Student: What is the target, and where does the binder sit?

Tutor: It is a ThuA-like domain-containing protein from Propionibacteriaceae. An 88-residue minibinder lays two helices and a loop against a site made mostly of loops rich in proline and aspartate. Every structure here is predicted, and each verdict on binding is computed from those models rather than measured.

Student: Here is the target sequence: MPSAIVVSGSGRWADPWHPFPETSERLRGAVAAAGVDVEVREDVEDALVGLPEVDLLVLNVGDPDGPDPDVPAEQLPERPTMPVVEAAVSSLHAHLDRGGALLAVHSSTTALGSFGGWSRAIGGHWVRGRTMHPEHSDCTIDVHTDAHPVTTGLSDIEVSDERYSWLHTEDDITVLGDHTHAGERHPMIWVREQGAGRVLYDGLGHDARSYDSPGHQQLLAQGIAWLLGTTG

And here is the starting binder: GYYAILVMFYEVYYNLRRLIKQGNEEAKELYERWRELMKRFIKASGGRSGYYYYPEPGEDLTLEEIREKLDRLEELVEEAEEEDRRRR

Modelled complex:
């Protein structure tokens, strides 16, 4: 039975905007439905630095330094140290290099976005001062149907979510889903490969409403199958 | 607009965080003001889930500059609160 962990934003790896416990449970359920032995880890730094040899890593984390007005001065967390950041990124690439799979979700592009190794693993990152999204809405993500095993028979996704716009994308991604905002096309769903390691970035997933979308559910089911090598 | 206001909130946040971690007691008081203004802004903007996260500024702000930005943020939050009341 394949194994997986869902790394769920908590503490300094959370933010005030995303209900990580709820969305991580939805992600856990999708992974479990694929016949995978999956656990959720909220000890984000330990999980990444000491990343076990699992078949699938799911990243559902926020910005470790993101502002949170509910945190009083005496409880402000320390920033992750550079050795911790370097170790986490190194573990991520070692995972991919040995053929492990990565599902990076929504806000995971914000977490260590300006640190290039994080961006290269996911295939992109949130660029402070550039990347944004329109107000949360009922929206459509344009799917490149049949362009890749992940999108076989997958129609455009109707979803209640945020449309991330102006993300930085790395040169080695294959875009599977995008949207139009301000007259420009914006990638939000993509794959990349690193040796035998497979990566899917799913830019959807703001809260539980996103996972109520049948199209998003189908994307995840097909994505997980591809990430684990069960559909080619 | 909304984006520009969030940018200023984040700029002030990172400078206050830096000063608090350095042991500055006045920064702790200003941070409490920042928290209150941010909560008011989130409420006035309808709980918008928009999230702009700036890199730390290239230039550190002084306490006086931070106070000036908090004064400006309060004006902007008051405007957002007035607009919110009109929409109801």
């Amino acid at each position: 039975m394949p194994s997986a962990i869902v790394v769920s934003g908590s503490g300094r790896w959370a933010d005030p905007w995303h209900p990580f416990p709820e969305t991580s449970e939805r992600l856990r359920g999708a992974v479990a439905a694929a016949g995978v032995d999956v656990e959720v880890r909220e000890d984000v730094e330990d999980a990444l630095v000491g990343l076990p040899e699992v078949d699938l890593l799911v990243l559902n984390v926020g910005d470790p330094d993101g502002p949170d007005p509910d945190v009083p001065a005496e409880q402000l967390p320390e920033r992750p140290t550079m050795p911790v950041v370097e170790a986490a990124v190194s573990s991520l690439h070692a995972h991919l290099d040995r053929g492990g799979a990565l599902l990076a979700v929504h806000s995971s592009t914000t977490a260590l976005g300006s640190f290039g190794g994080w961006s290269r693993a996911i295939g992109g990152h949130w660029v402070r001062g550039r990347t944004m999204h329109p107000e949360h809405s009922d929206c459509t993500i344009d799917v490149h149907t049949d362009a890749h095993p992940v999108t076989t028979g997958l129609s455009d996704i109707e979803v209640s979510d945020e449309r991330y716009s102006w993300l930085h994308t790395e040169d080695d991604i294959t875009v599977l889903g995008d949207h139009t905002h301000a007259g420009e096309r914006h990638p939000m769903i993509w794959v990349r490969e690193q040796g035998a390691g497979r990566v899917l970035y799913d830019g959807l997933g703001h809260d539980a409403r996103s996972y109520d979308s049948p199209g998003h559910q189908q994307l995840l089911a097909q994505g997980i199958a591809w990430l684990l090598g069960t559909t080619g | 607009g909304y984006y520009a206001i969030l940018v200023m909130f984040y700029e002030v946040y990172y400078n206050l965080r830096r000063l608090i971690k350095q042991g500055n007691e006045e920064a702790k008081e200003l941070y409490e003001r920042w928290r209150e203004l941010m909560k008011r802004f989130i409420k006035a903007s309808g709980g918008r889930s928009g999230y702009y996260y700036y890199p730390e500024p290239g230039e550190d702000l002084t306490l006086e500059e931070i106070r000036e930005k908090l004064d400006r943020l309060e004006e902007l939050v008051e405007e957002a609160e007035e607009e919110d009341r009109r929409r109801r």

What happens with binder isoleucine 20 to valine and isoleucine 42 to leucine?

Tutor: Ile20 rests on target Ala73 and Leu76, and Ile42 on target Trp17. The variant comes out about level in the prediction, so the starting design remains the current lead. Val20 keeps the same partners, while Leu42 only grazes target Pro69. These conservative substitutions seem tolerated together.

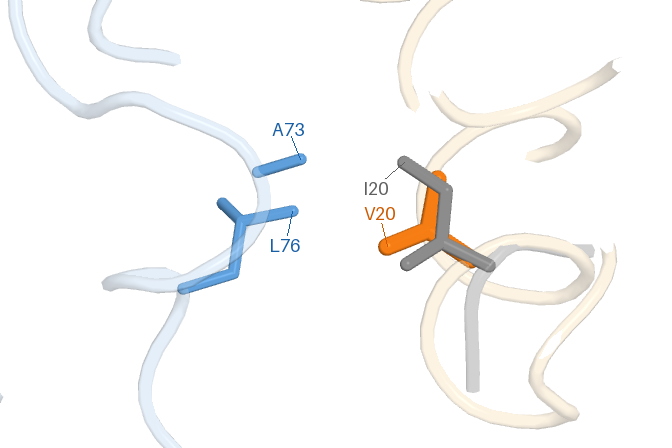
Isoleucine 20 to valine beside target Ala73 and Leu76, with the old side chain gray, the new one orange and target residues blue. Dashes in these pictures mark polar contacts in a single prediction; the discussion ignores those that don't recur across predictions.

Student: What about tyrosine 13 to phenylalanine with arginine 35 to tyrosine?

Tutor: Tyr13 touches target Pro67 and Leu76; Arg35 hydrogen-bonds to the target's Pro69 backbone and lies along Val71 and Pro72. The pair is computed to be strongly unfavorable. No reliable pose emerges, so contacts cannot explain why.

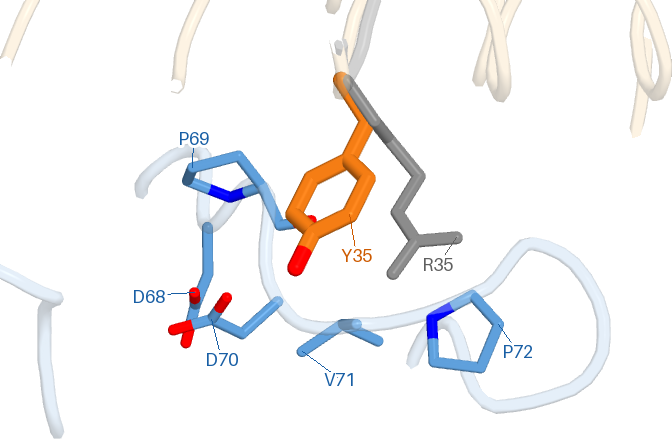
Arginine 35 to tyrosine, overlaid on the earlier pose near target Asp68 through Pro72.

Student: And tyrosine 10 to aspartate with serine 49 to alanine?

Tutor: Tyr10 leans on target Pro67, and Ser49 hydrogen-bonds to target Glu162. This variant comes out ahead in the prediction and becomes the current lead. The binder shifts, with Asp10 meeting target Trp17 and Ala49 brushing target Pro16 and Trp17. Binder Tyr13 gains a hydrogen bond to the target's Gly66 backbone, and Tyr14 to target Asp63. These may outweigh binder Lys21's lost salt bridge to target Glu78.

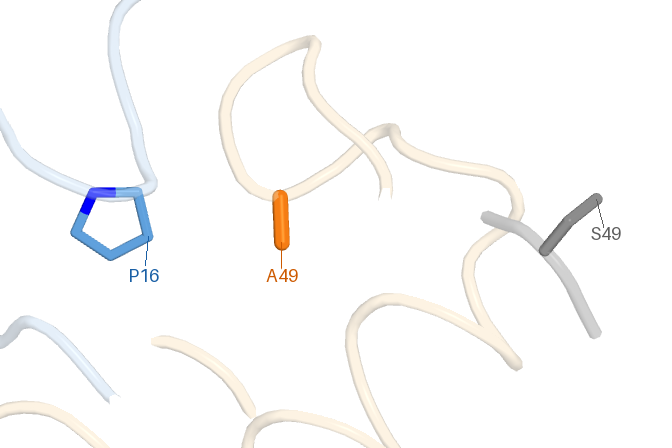
Serine 49 to alanine near target Pro16, with the old binder overlaid on the new pose.

Student: How does isoleucine 20 to valine fare with arginine 35 to aspartate?

Tutor: Ile20 now touches target Leu76 and Pro77, while Arg35 bonds to the target backbone at Pro69 and Val71. The variant falls far behind in the prediction, without a dependable pose. Since valine was tolerated earlier, suspicion falls on aspartate, which cannot donate hydrogen bonds to backbone carbonyls.

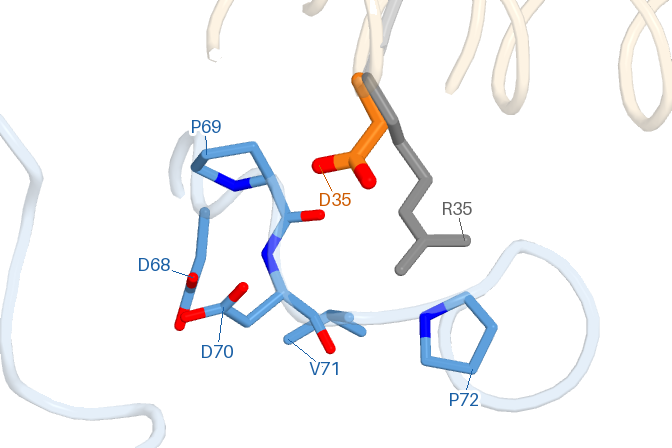
Arginine 35 to aspartate, overlaid on the earlier pose near target Asp68 through Pro72.

Student: What of tyrosine 13 to lysine and glycine 50 to tyrosine?

Tutor: Tyr13 bonds to the target backbone at Asp65 and Gly66, and Gly50 pairs backbone to backbone with target Pro16. The result is computed to be very unfavorable. The binder's placement is uncertain; losing a ring at 13 or crowding the loop at 50 could be responsible.

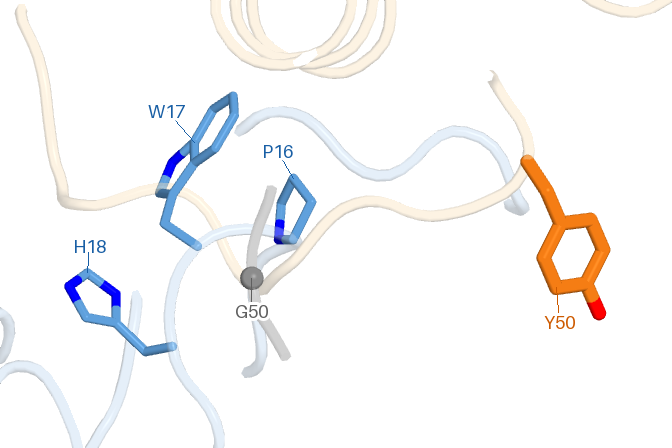
Glycine 50 to tyrosine, overlaid on the earlier pose near target Pro16, Trp17 and His18.

Student: And leucine 6 to isoleucine with tyrosine 31 to glycine?

Tutor: Leu6 contacts target Trp17. Tyr31 bonds to the target backbone at Asp68 and Val71 and covers target Pro72, Ala73 and Leu76. The prediction puts this far behind, with no settled pose. Glycine removes the whole side chain and may also loosen the second helix.

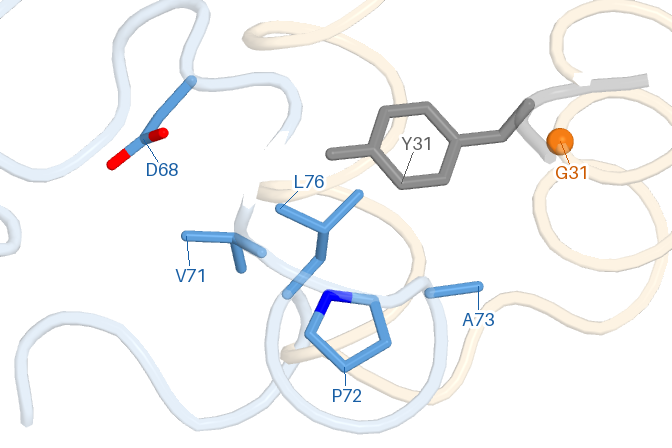
Tyrosine 31 to glycine, overlaid on the earlier pose near target Val71, Pro72, Ala73 and Leu76.

Student: What follows from methionine 38 to phenylalanine and tyrosine 54 to phenylalanine?

Tutor: Met38 touches target Trp17 and Pro69, and Tyr54 target Pro69 and Asp70. This is computed to be unfavorable. In a shifted pose, Phe38 retains only Pro69, Phe54 has no lasting partner, and binder Tyr14 loses its bond to target Asp63. Methionine's flexibility or tyrosine's hydroxyl may matter.

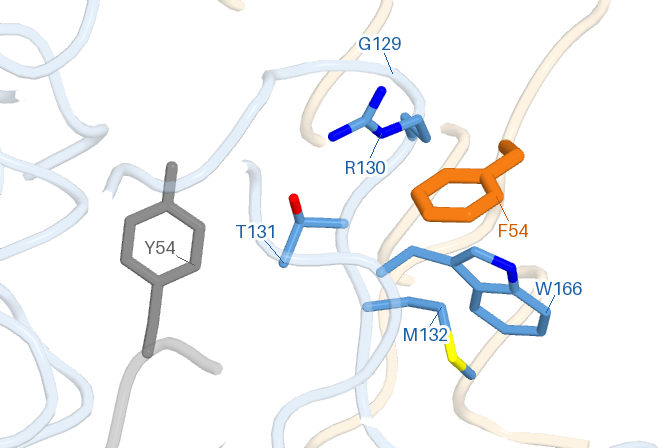
Tyrosine 54 to phenylalanine, with target Gly129 through Met132 and the old binder overlaid on the new pose.

Student: How about tyrosine 14 to serine with tryptophan 34 to leucine?

Tutor: Tyr14 hydrogen-bonds to target Asp63 and Arg128 and lies over Gly66 and Pro67; Trp34 sits against target Pro67 and Pro69. The variant comes out far behind in the prediction and cannot be placed reliably. Aromatic rings suit proline surfaces, which smaller side chains probably cover poorly.

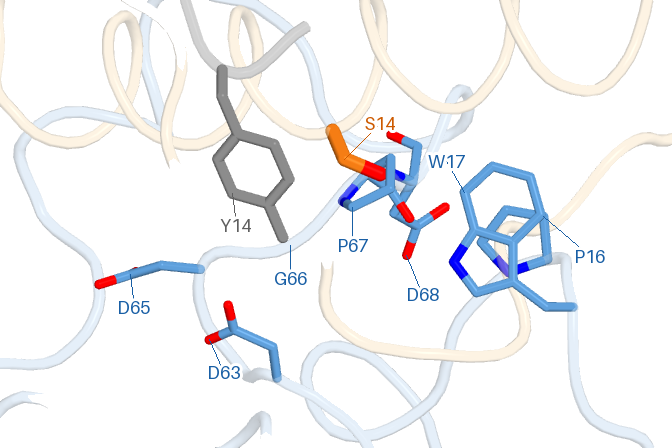
Tyrosine 14 to serine, overlaid on the earlier pose near target Asp63, Gly66 and Pro67.

Student: And tyrosine 31 to lysine with methionine 38 to glycine?

Tutor: Tyr31 lies against target Val71 through Ala73 and Leu76, while Met38 spans target Trp17 and Pro69. These substitutions are computed to be heavily unfavorable. No clear pose results, plausibly because the second helix loses packing at both places.

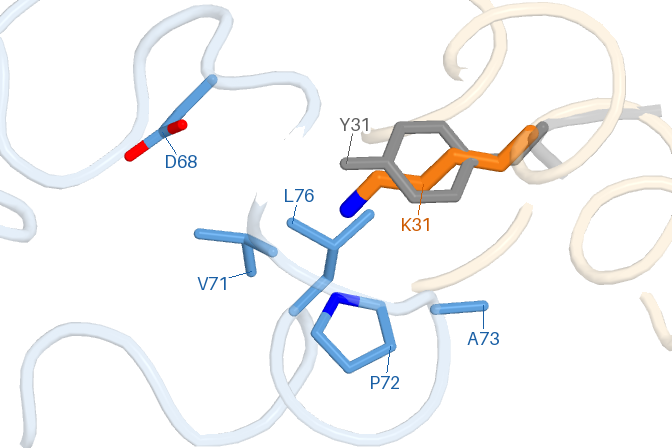
Tyrosine 31 to lysine, overlaid on the earlier pose near target Asp68, Val71, Pro72 and Leu76.

Student: What about leucine 6 to methionine and tyrosine 52 to tryptophan?

Tutor: Leu6 touches target Trp17, and Tyr52 target Pro16. The variant comes out far ahead in the prediction and is now the current lead. Met6 keeps Trp17, which binder Tyr51 also reaches, while Trp52 spreads across target Ala14, Asp15, Pro16, Asp68 and Pro69. Bridging two target loops with a larger ring is a likely reason, though methionine may contribute.

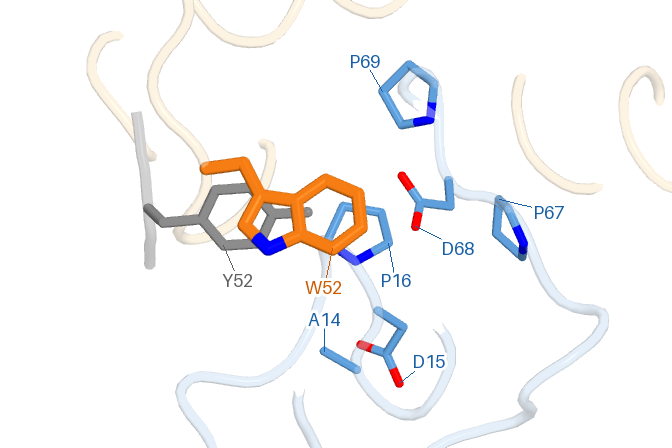
Tyrosine 52 to tryptophan among target Ala14, Asp15, Pro16, Asp68 and Pro69.

Student: What does tyrosine 13 to valine do with lysine 28 to phenylalanine?

Tutor: Tyr13 bonds to the target's Asp65 and Gly66 backbone and rests on Pro67; Lys28 touches target Ala73. The pair is computed to be strongly unfavorable, leaving no trustworthy pose. Valine lacks tyrosine's reach and hydroxyl, which may explain part of it.

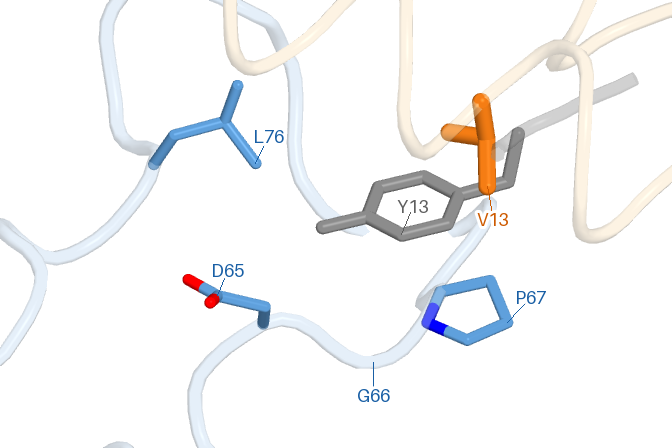
Tyrosine 13 to valine beside target Asp65, Gly66, Pro67 and Leu76.

Student: And methionine 6 to glutamate with alanine 49 to tryptophan?

Tutor: Met6 lies on target Trp17, and Ala49 skims target Pro16 and Trp17. This lands far behind in the prediction. The binder moves, Glu6 loses steady contact, and Trp49 merely brushes Trp17. Binder Tyr3 and Tyr14 lose their bonds to target His133 and Asp63. Charge beside the tryptophan or bulk in the loop could be the cause.

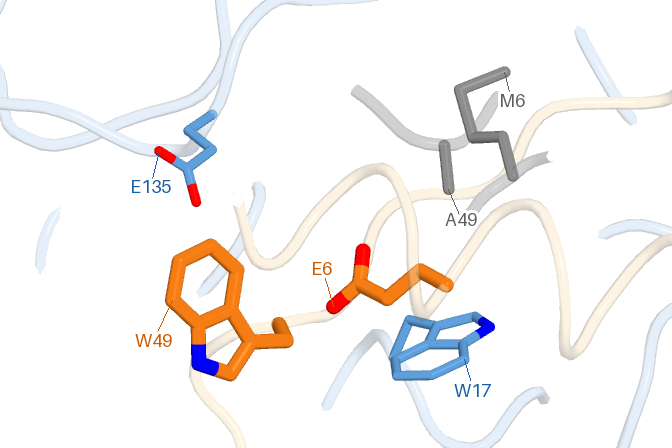
Alanine 49 to tryptophan and methionine 6 to glutamate, with target Trp17 and Glu135 and the old binder overlaid on the new pose.

Student: What happens with aspartate 10 to tyrosine and tryptophan 52 to tyrosine?

Tutor: Asp10 only grazes target Trp17 and Pro67, whereas Trp52 bridges the target's Pro16 and Pro69 loops. Restoring both tyrosines is computed to be very unfavorable. Tyr10 settles against Trp17 and Pro67, but the pose changes and Tyr52 just skims target Trp126, Met132 and His133. Losing the bridge probably contributes.

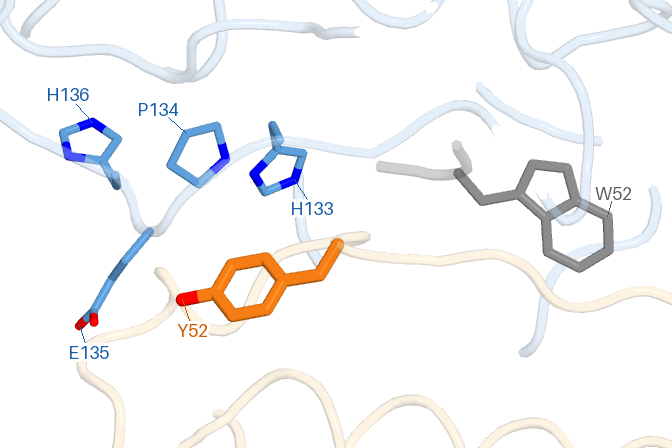
Tryptophan 52 to tyrosine, with target His133 through His136 and the old binder overlaid on the new pose.

Student: How about methionine 6 to valine and tyrosine 13 to phenylalanine?

Tutor: Met6 contacts target Trp17, and Tyr13 bonds to the target's Asp65 and Gly66 backbone. The variant comes out far behind in the prediction. In an altered pose, Val6 still meets Trp17, while Phe13 touches target Gly66, Pro67 and Leu76 without hydrogen bonds. The hydroxyl looks important, although its effect is not isolated.

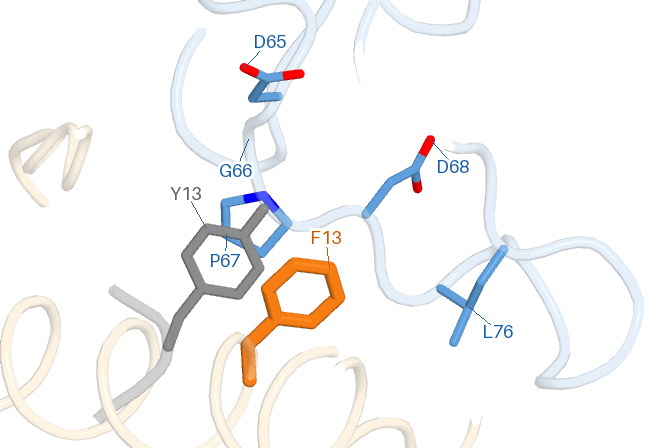
Tyrosine 13 to phenylalanine beside target Asp65 through Asp68 and Leu76.

Student: And methionine 6 to glutamine with arginine 18 to aspartate?

Tutor: Met6 rests on target Trp17; Arg18 has no consistent target partner. The pair is computed to be favorable, making this the current lead. Gln6 still lies on Trp17 and Asp18 finds no steady partner either, so the contacts do not explain the gain.

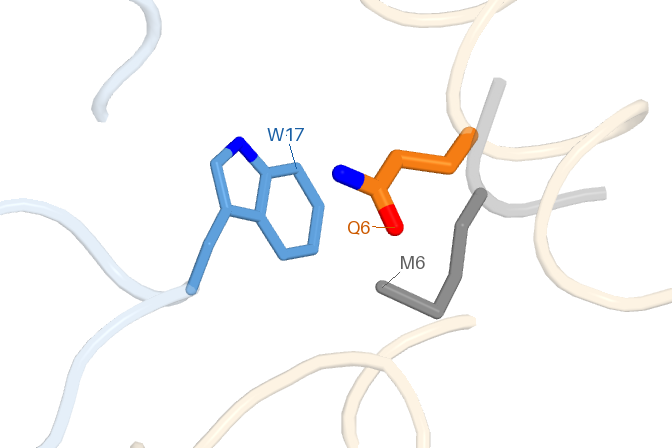
Methionine 6 to glutamine beside target Trp17.

Student: What of tyrosine 3 to asparagine with isoleucine 20 to valine?

Tutor: Tyr3 bonds to the target's His133 backbone and leans on Glu135; Ile20 touches target Leu76. The prediction places this far behind. Asn3 hardly reaches those partners, while Val20 contacts target Ala73 and Leu76. As the pose shifts, binder Arg17 loses its hydrogen bond and Lys21 its salt bridge to target Asp65. Given valine's earlier tolerance, shortening residue 3 is the likelier cause.

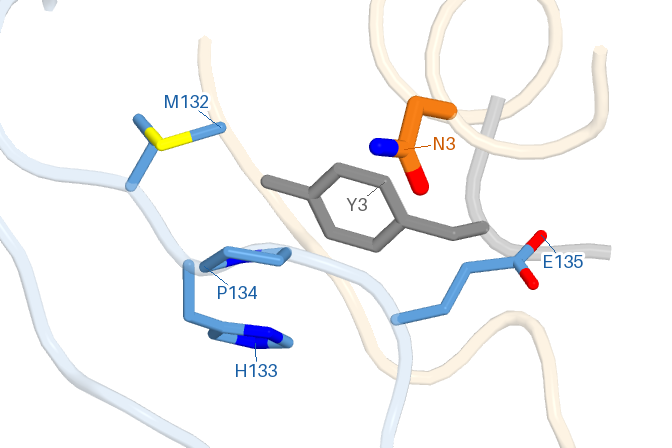
Tyrosine 3 to asparagine beside target Met132 through Glu135.

Student: And alanine 49 to serine with tryptophan 52 to tyrosine?

Tutor: Ala49 lightly touches target Pro16 and Trp17, and Trp52 spans the target's Pro16 and Pro69 loops. This is computed to be strongly unfavorable. The binder repositions, with Ser49 bonding to target Glu162 and Tyr52 to the target's His133 backbone, while binder Tyr14 loses its bond to target Asp63. The new hydrogen bonds apparently cannot replace what is lost.

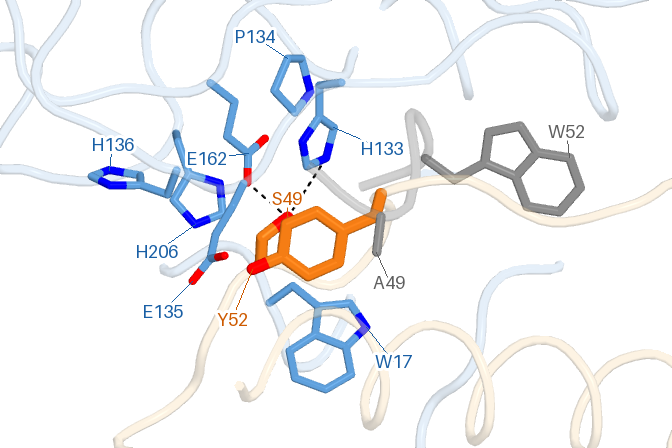
Tryptophan 52 to tyrosine and alanine 49 to serine, with target Trp17, His133 and Glu162 and the old binder overlaid on the new pose.

Student: Which design is best overall?

Tutor: The one carrying leucine 6 to glutamine, tyrosine 10 to aspartate, arginine 18 to aspartate, serine 49 to alanine and tyrosine 52 to tryptophan. It comes out far ahead of the start in the prediction, with a confidently modelled interface.

Its sequence is: GYYAIQVMFDEVYYNLRDLIKQGNEEAKELYERWRELMKRFIKASGGRAGYWYYPEPGEDLTLEEIREKLDRLEELVEEAEEEDRRRR

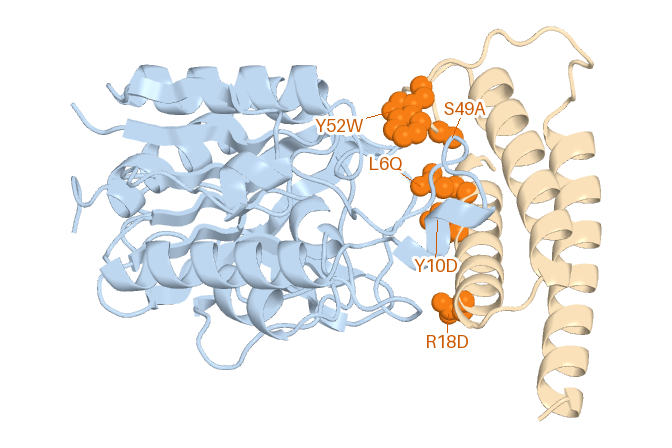
The whole final complex, with the target pale blue, the binder pale orange and side chains that differ from the start as orange spheres.

Student: So what does this target want from a binder?

Tutor: The predictions favor aromatic rings against its prolines, and hydrogen-bond donors for its loop backbone and aspartates. On the binder's first helix, that means Tyr3 at target His133, Tyr13 and Tyr14 along target Asp63 to Pro67, and positive Arg17 and Lys21 at target Asp65. On the second, Tyr31, Trp34 and Arg35 follow target Pro67 to Leu76, while flexible Met38 reaches target Trp17 and Pro69. In the binder's loop, they favor small Ala49, Tyr54 at target Asp70, and broad Trp52 bridging two target loops. Position 6 seems best served by an uncharged, flexible chain, glutamine or methionine, against target Trp17.

They disfavor variants that shrink the interface aromatics, strip hydroxyls from Tyr13 or Tyr54, replace Arg35, or add bulk at 49 or 50. Because the substitutions come in pairs, each single-position preference remains an inference.